User: A tryptophan on one of the target's helices lies against the nanobody in this complex. The target is a nuclear transport factor 2 family protein from Kordiimonadaceae, possibly a single domain of it.

Target sequence: MVNYISSALRGALVSGLALCSVQAQAGDTPQSTIENLFKAMYAGNGAAVRSAFVEDATLDRATKEGGLRRSGFSGWADWVDTQQAGDADERIFGLKVQEFGSLATVWAPFKLWYKGDLVSCGVNTFTLTKIDTDWKIIHGIDRHHDGDCTDFNP

Starting nanobody: QVQLVESGGGLVQAGGSLRLSCTASGRTSKIKEVAWFRQAPGKEREFLATVEWNDGSAYYMDSVKGRFTISRDKGKNTVYLQMDSLKPEDTAVYYCTADEYFPDFFDYWGQGTQVTVSS

Predicted complex (target, then binder):
Amino acid sequence: MVNYISSALRGALVSGLALCSVQAQAGDTPQSTIENLFKAMYAGNGAAVRSAFVEDATLDRATKEGGLRRSGFSGWADWVDTQQAGDADERIFGLKVQEFGSLATVWAPFKLWYKGDLVSCGVNTFTLTKIDTDWKIIHGIDRHHDGDCTDFNP
Amino acid sequence: QVQLVESGGGLVQAGGSLRLSCTASGRTSKIKEVAWFRQAPGKEREFLATVEWNDGSAYYMDSVKGRFTISRDKGKNTVYLQMDSLKPEDTAVYYCTADEYFPDFFDYWGQGTQVTVSS
Repeated sequence: MVNYISSALRGALVSGLALCSVQAQAGDTPQSTIENLFKAMYAGNGAAVRSAFVEDATLDRATKEGGLRRSGFSGWADWVDTQQAGDADERIFGLKVQEFGSLATVWAPFKLWYKGDLVSCGVNTFTLTKIDTDWKIIHGIDRHHDGDCTDFNP
Repeated sequence: QVQLVESGGGLVQAGGSLRLSCTASGRTSKIKEVAWFRQAPGKEREFLATVEWNDGSAYYMDSVKGRFTISRDKGKNTVYLQMDSLKPEDTAVYYCTADEYFPDFFDYWGQGTQVTVSS
């Protein structure tokens, strides 16, 4: 079933009063939006990574040295497109979500495996807003941990 | 803890070639990936190509595939971008970047080197 505009029909509701089914499959909560983002990364699908963001979203890093690196998502999405499925495996855990109407934040600790090796860990935080029926990221920022990732639990 | 310095930019005629270099210094032993980006005036930074530091695997965006070649020399801690068949639309500041931990965001950036392609 195609998820965007046209095809979110349920067979039982073909009698057609099912205006409410359109966006139930993906990105329908702040949490599932962030989970699907990292599934897209795992799949090597940069187009799906891009779809989680508004066009002018930023994706920054609080550096280990105590600075700020400003960035966008496009370079990351392009990089994801160069990877094979399964190569880049960012696993999030211990999510904390706060939601107020069309505003949400997601705190997402992570561990990152690359080609099977645990290579980094840290925390993402995202600010999202609901546009039409979809949750979209407007800002993300992460901070990588300065130590061993094996037992990382912030 | 890693410094990156680009060089090799300049003015070149359309159809010409340039070779950019990016030399890394400092704590380079943890570098896993090096990439080239560019930024034209009024545009976002554009990812171009990346090379895995240990095995030399290279990947390219379609906009530069076949014209640009990324490579590295581990003994010199240097990454190169060979740019052939240059076009005026390749005019930009070119940045090298390095990533200590695949594959989130590139951790270190150089100052950039200007490439100007005249018609």

How does the binder sit?

Model: That tryptophan is Trp79, with each chain numbered sequentially, without an antibody scheme. It meets the binder's Glu33 in CDR1 and Pro103 and Phe106 in CDR3. Framework residues rest on the same helical region, while CDR3 also reaches the target's strands. All structures and effects here are computed, not measured, and come from how a predictive model rates the interface. Each step is compared with the reference, the best design so far.

User: What does Tyr108→Ile, at the end of CDR3, do?

Model: Predicted affinity is essentially unchanged. Neither side chain holds a steady contact with the target, which probably explains the indifference. Elsewhere, binder Lys32 gains a salt bridge to target Asp117, to no net benefit. The starting design remains the reference.

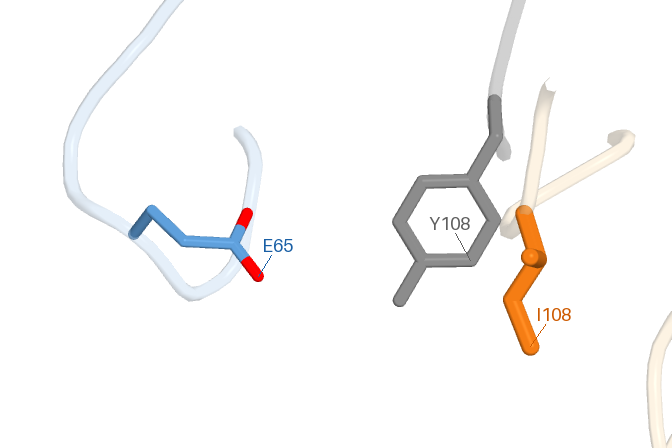
Tyr108→Ile near target Glu65, with the old side chain in gray, the new one in orange and target residues in blue. Here and below, any dashes link polar atoms that lie close in one sampled model; the text counts only contacts that most of the models share.

User: And Tyr101→Ile, further into CDR3?

Model: It underperforms in silico, so Tyr101 stays. The tyrosine lies against the target's strand residues Val119 and Ser120. With isoleucine the binder cannot be placed reliably, so any explanation is tentative, but a short, branched side chain may be a poor substitute for a long, flat ring.

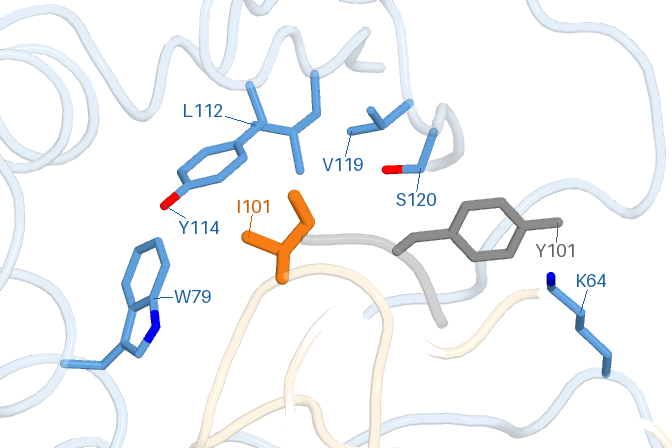
Tyr101→Ile laid onto the earlier pose, with target residues including Tyr114, Val119 and Ser120.

User: What about Phe105→Glu in the same loop?

Model: Predicted affinity is lower, and the mutation is dropped. The phenylalanine nestles among the target's Leu59, Arg61, Arg69, Trp76 and Asp142, whereas the variant has no dependable binding geometry. The arginines might seem to invite an acid, but glutamate gives up the ring's packing and could bring negative charge close to Asp142.

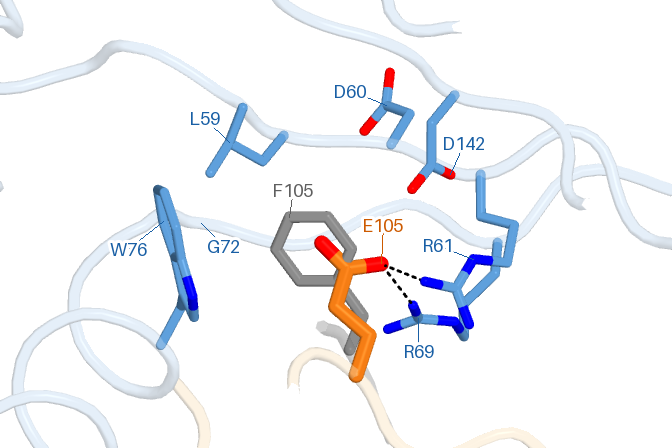
Phe105→Glu, with target residues including Leu59, Arg61, Arg69, Trp76 and Asp142.

User: How does Phe105→Tyr fare?

Model: It performs on a par with the reference in silico and is not kept. The tyrosine still touches target Arg61 and Asp142, adds His144, and hydrogen-bonds to Glu90 and, through backbone, to Arg61 and Arg69. Packing against Leu59 and Trp76 is gone, so polar gains may simply offset nonpolar losses.

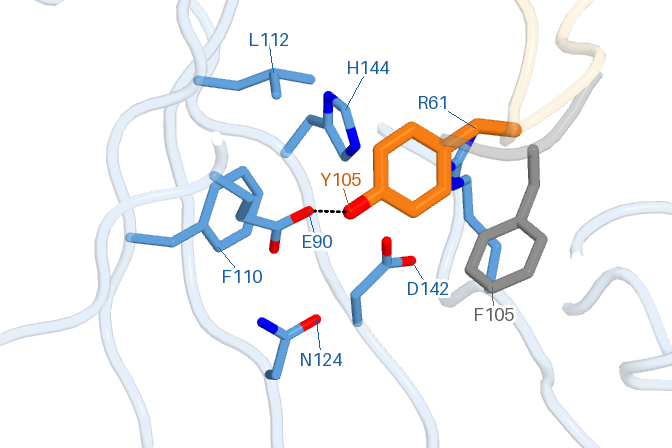
Phe105→Tyr, with target residues including Arg61, Glu90, Asp142 and His144.

User: What happens with Asp104→Gly + Phe105→Gln, both in CDR3?

Model: The pair outperforms the reference by a wide margin in silico and replaces it. Binder Asp104 hydrogen-bonds to target His144 but sits near two other acids, the target's Glu90 and Asp142. Glycine removes that charge and only grazes target Trp76 and Trp79. Gln105 trades the ring's packing for a hydrogen bond to Arg61 and a backbone one to Arg69.

The binder also shifts, bringing its Phe102 onto target Leu112 and Val119. Relief of repulsion and a more pliable loop are plausible causes, though neither mutation can be credited alone.

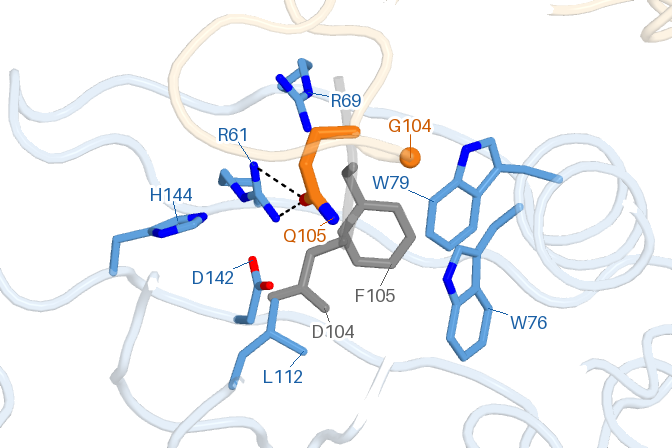
Asp104→Gly + Phe105→Gln, with target residues including Arg61, Arg69, Trp76, Trp79 and Asp142.

User: What about Asp99→Ser, near the start of CDR3?

Model: Predicted affinity is higher, and this becomes the reference. The contacts do not explain it: neither residue steadily touches the target, and the only change is that binder Phe106 leaves target Gly75. An effect on the loop's shape or overall charge is possible.

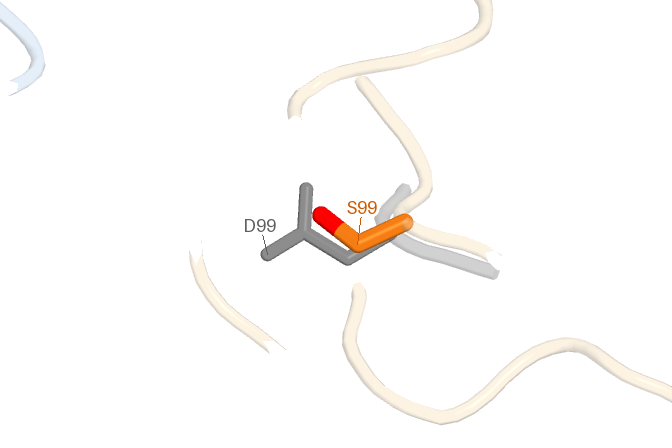
Asp99→Ser, with no target residue close enough to be drawn.

User: And Phe102→Leu in CDR3?

Model: This one underperforms in silico, so Phe102 stays. The ring covers the target's Leu112, Val119 and Ser120, while leucine keeps the two hydrophobic partners and loses the serine. This patch of strand may suit a broad aromatic face better than an aliphatic side chain.

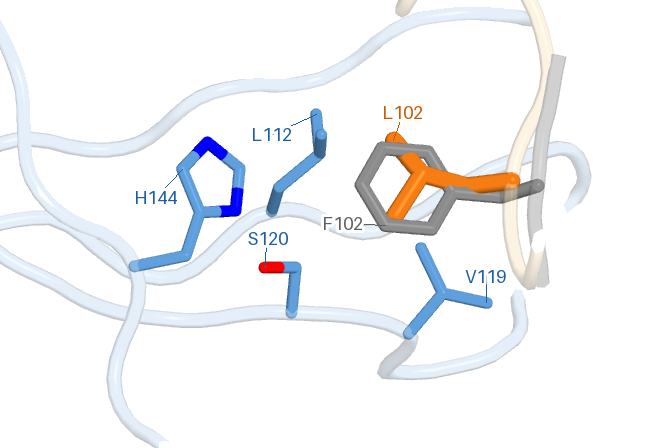
Phe102→Leu beside target Leu112, Val119, Ser120 and His144.

User: What comes of Phe102→Ile + Gly104→Ser?

Model: Predicted affinity is far lower, and neither is carried forward. Isoleucine touches the same target residues as the phenylalanine, and serine rests on target Trp79 where glycine only brushes it, so the contacts alone do not account for the drop. Losing the flat ring, losing glycine's backbone freedom, or both could be responsible.

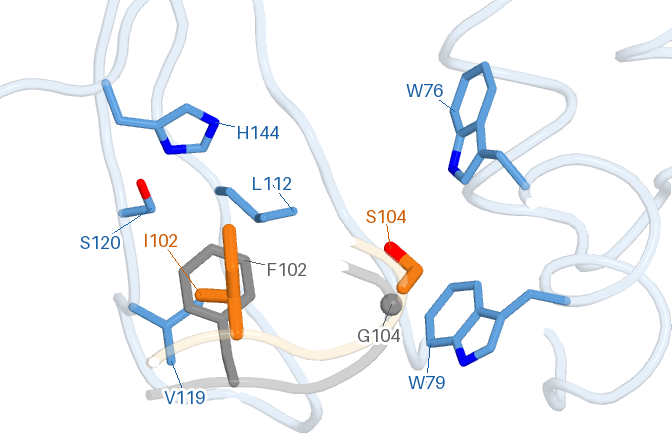
Phe102→Ile + Gly104→Ser, with target residues including Trp79, Leu112, Val119 and Ser120.

User: How about Gln105→Arg?

Model: In silico it roughly ties with the reference, which keeps Gln105. The glutamine's hydrogen bonds to target Arg61 and Arg69 give way to packing against Arg61 and Trp76 and a salt bridge with Asp142. That also puts a positive charge beside Arg61, so in this mixed-charge pocket attraction and repulsion may cancel.

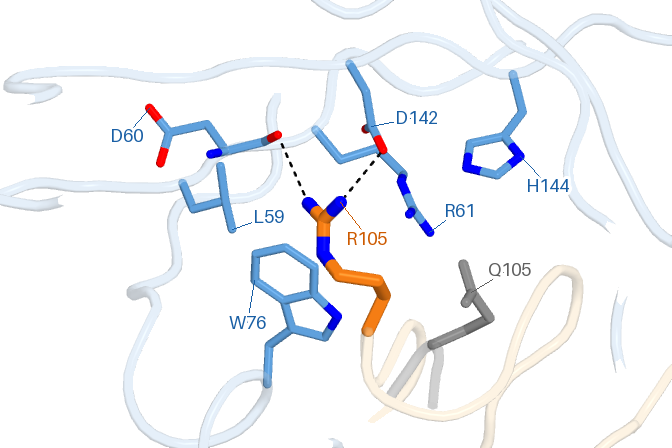
Gln105→Arg, with target residues including Arg61, Trp76 and Asp142.

User: What does Glu33→Phe do in CDR1?

Model: Predicted affinity stays about level, and Glu33 is retained. The glutamate hydrogen-bonds to target Trp79, while phenylalanine lies against Trp79 and Tyr114. The binder shifts, and its Gln105 loses the backbone bond to target Arg69. Polar and aromatic contacts appear to be comparable ways of meeting the tryptophan.

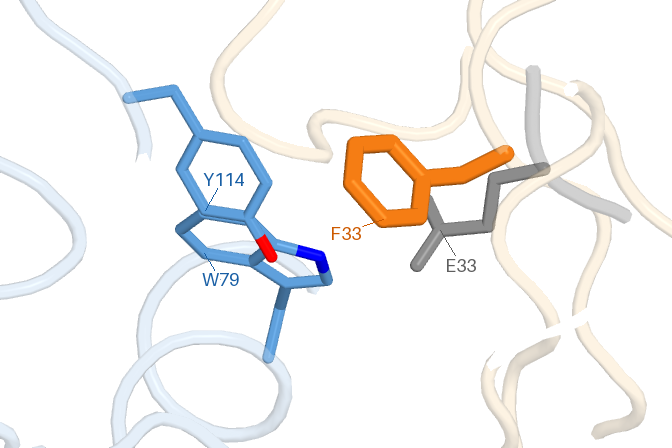
Glu33→Phe beside target Trp79 and Tyr114.

User: And Tyr59→Trp + Pro103→Trp, in CDR2 and CDR3?

Model: Together they underperform badly in silico and are discarded. Binder Trp59 keeps the tyrosine's contact with target Thr82 and adds Lys115. Pro103 rests on target Trp79 and Tyr114, whereas Trp103 reaches Met41, Arg61, Trp76, Leu112, Asp142 and His144.

Despite these new partners, the binder moves, and its Phe102 comes off target Leu112 and Ser120. The added bulk may force a poorer overall fit, though the cost cannot be assigned to either tryptophan.

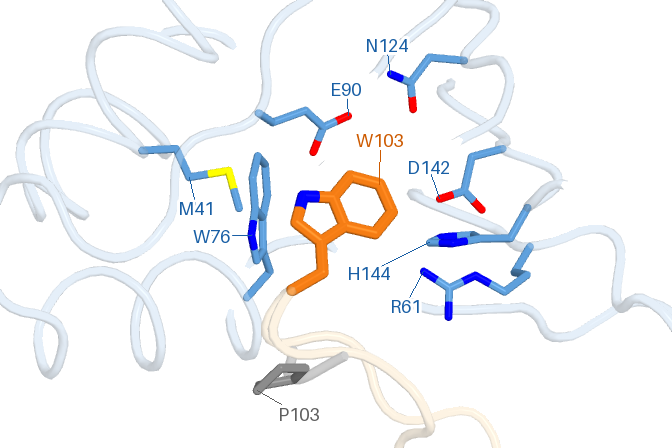
Pro103→Trp, with the old binder laid onto the new pose and target residues including Met41, Arg61, Trp76 and His144.

User: What about Pro103→Gly?

Model: Predicted affinity is much higher, making this the new reference. The proline's packing on target Trp79 and Tyr114 is replaced by a backbone hydrogen bond to Trp76. Unlike proline, glycine has an amide hydrogen and few backbone restrictions, so it may let the loop settle closer to the helix.

As the pose adjusts, binder Thr50 meets target Trp79 and binder Arg27 forms a salt bridge with target Glu65. Binder Phe102 leaves Leu112 and Ser120 here too, so that loss need not be harmful in itself.

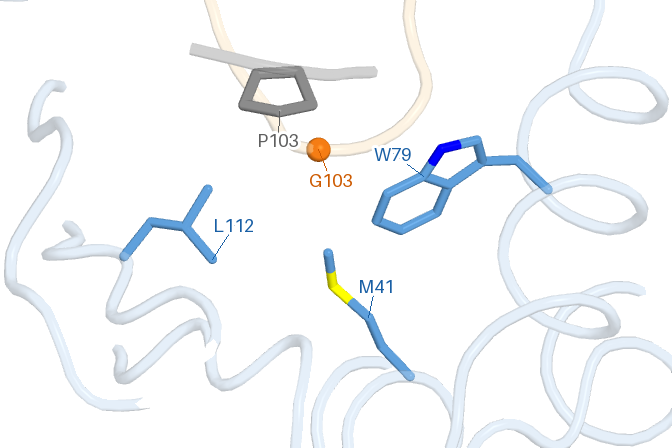
Pro103→Gly, with the old binder laid onto the new pose, beside target Met41, Trp79 and Leu112.

User: How does Tyr101→Phe + Gly104→Ser turn out?

Model: It falls far below the reference in predicted affinity and is not adopted. Phe101 keeps the contact that the tyrosine now makes with target His144 and adds Ser120. Ser104 has no stable partner, where glycine skims the target's Gly75, Trp76 and Trp79. Binder Gln105 also loses target Leu59 and its bond to Arg69. That suggests a disturbed loop, but the missing hydroxyl and the added serine cannot be separated.

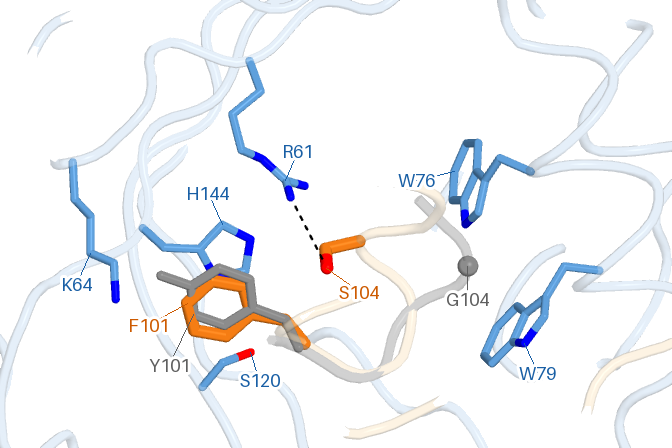
Tyr101→Phe + Gly104→Ser, with target residues including Trp76, Trp79, Ser120 and His144.

User: And Glu33→Ala + Gly104→Ser?

Model: The combination underperforms in silico, leaving the reference as it is. Alanine gives up the hydrogen bond to target Trp79 with nothing in its place. Ser104 hydrogen-bonds to target Arg61, but binder Asp107 stops packing against that arginine and Gln105 leaves target Trp76. Every variant with Ser104 does worse, which points toward glycine there, although serine never appears without another mutation.

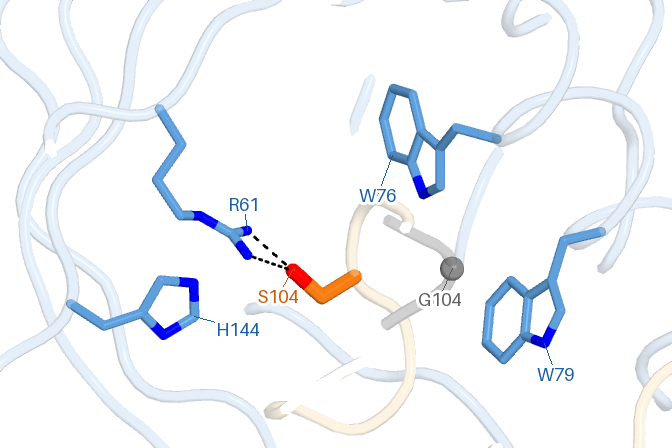
Gly104→Ser beside target Arg61, Trp76, Trp79 and His144.

User: What does Asp107→Glu do in CDR3?

Model: There is no appreciable change in predicted affinity, so Asp107 stays. The aspartate forms salt bridges with target Arg61 and Arg69. The longer glutamate keeps the bridge to Arg61 and lies against Thr63 and Arg69, while binder Gln105 loses its bond to Arg69. Either acid seems to suit this basic patch.

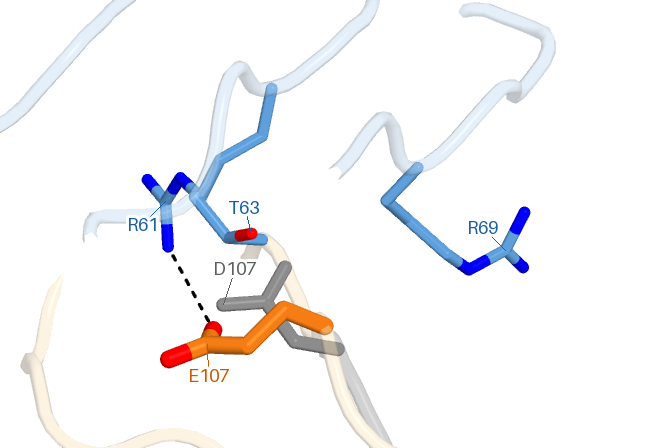
Asp107→Glu beside target Arg61, Thr63 and Arg69.

User: Which design is best overall?

Model: The one carrying Asp99→Ser + Pro103→Gly + Asp104→Gly + Phe105→Gln, all in CDR3. It far outperforms the starting nanobody in silico, and its interface is predicted with confidence.

Final sequence: QVQLVESGGGLVQAGGSLRLSCTASGRTSKIKEVAWFRQAPGKEREFLATVEWNDGSAYYMDSVKGRFTISRDKGKNTVYLQMDSLKPEDTAVYYCTASEYFGGQFDYWGQGTQVTVSS

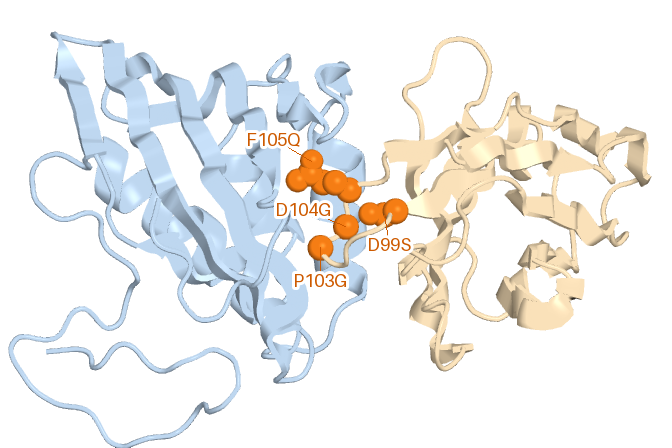
The whole final complex, with the target in pale blue, the binder in pale orange and side chains that differ from the start as orange spheres.

User: What does this target want from a binder?

Model: The predictions favor a small, flexible CDR3 tip, with glycines at 103 and 104 and a backbone hydrogen bond to target Trp76. Beside it they favor aromatics: binder Tyr101 against target His144, and Phe102 against Tyr114 and Val119. Target Trp79 is surrounded by the binder's Phe47, Thr50 and Phe106, plus a hydrogen-bonding or aromatic residue at 33.

Binder position 105 accepts glutamine or arginine, and an acid at 107 pairs with target Arg61. Serine is preferred to aspartate at 99, for unclear reasons. At the edges, the binder's Arg27, Glu52 and Glu100 pair with the target's Glu65, Lys115 and Lys64, although none of those binder positions is varied.

The predictions argue against aliphatic replacements at 101 or 102 and glutamate at 105. Less firmly, since the evidence comes from combined mutations, they also disfavor aspartate or serine at 104 and tryptophans at 59 and 103 together.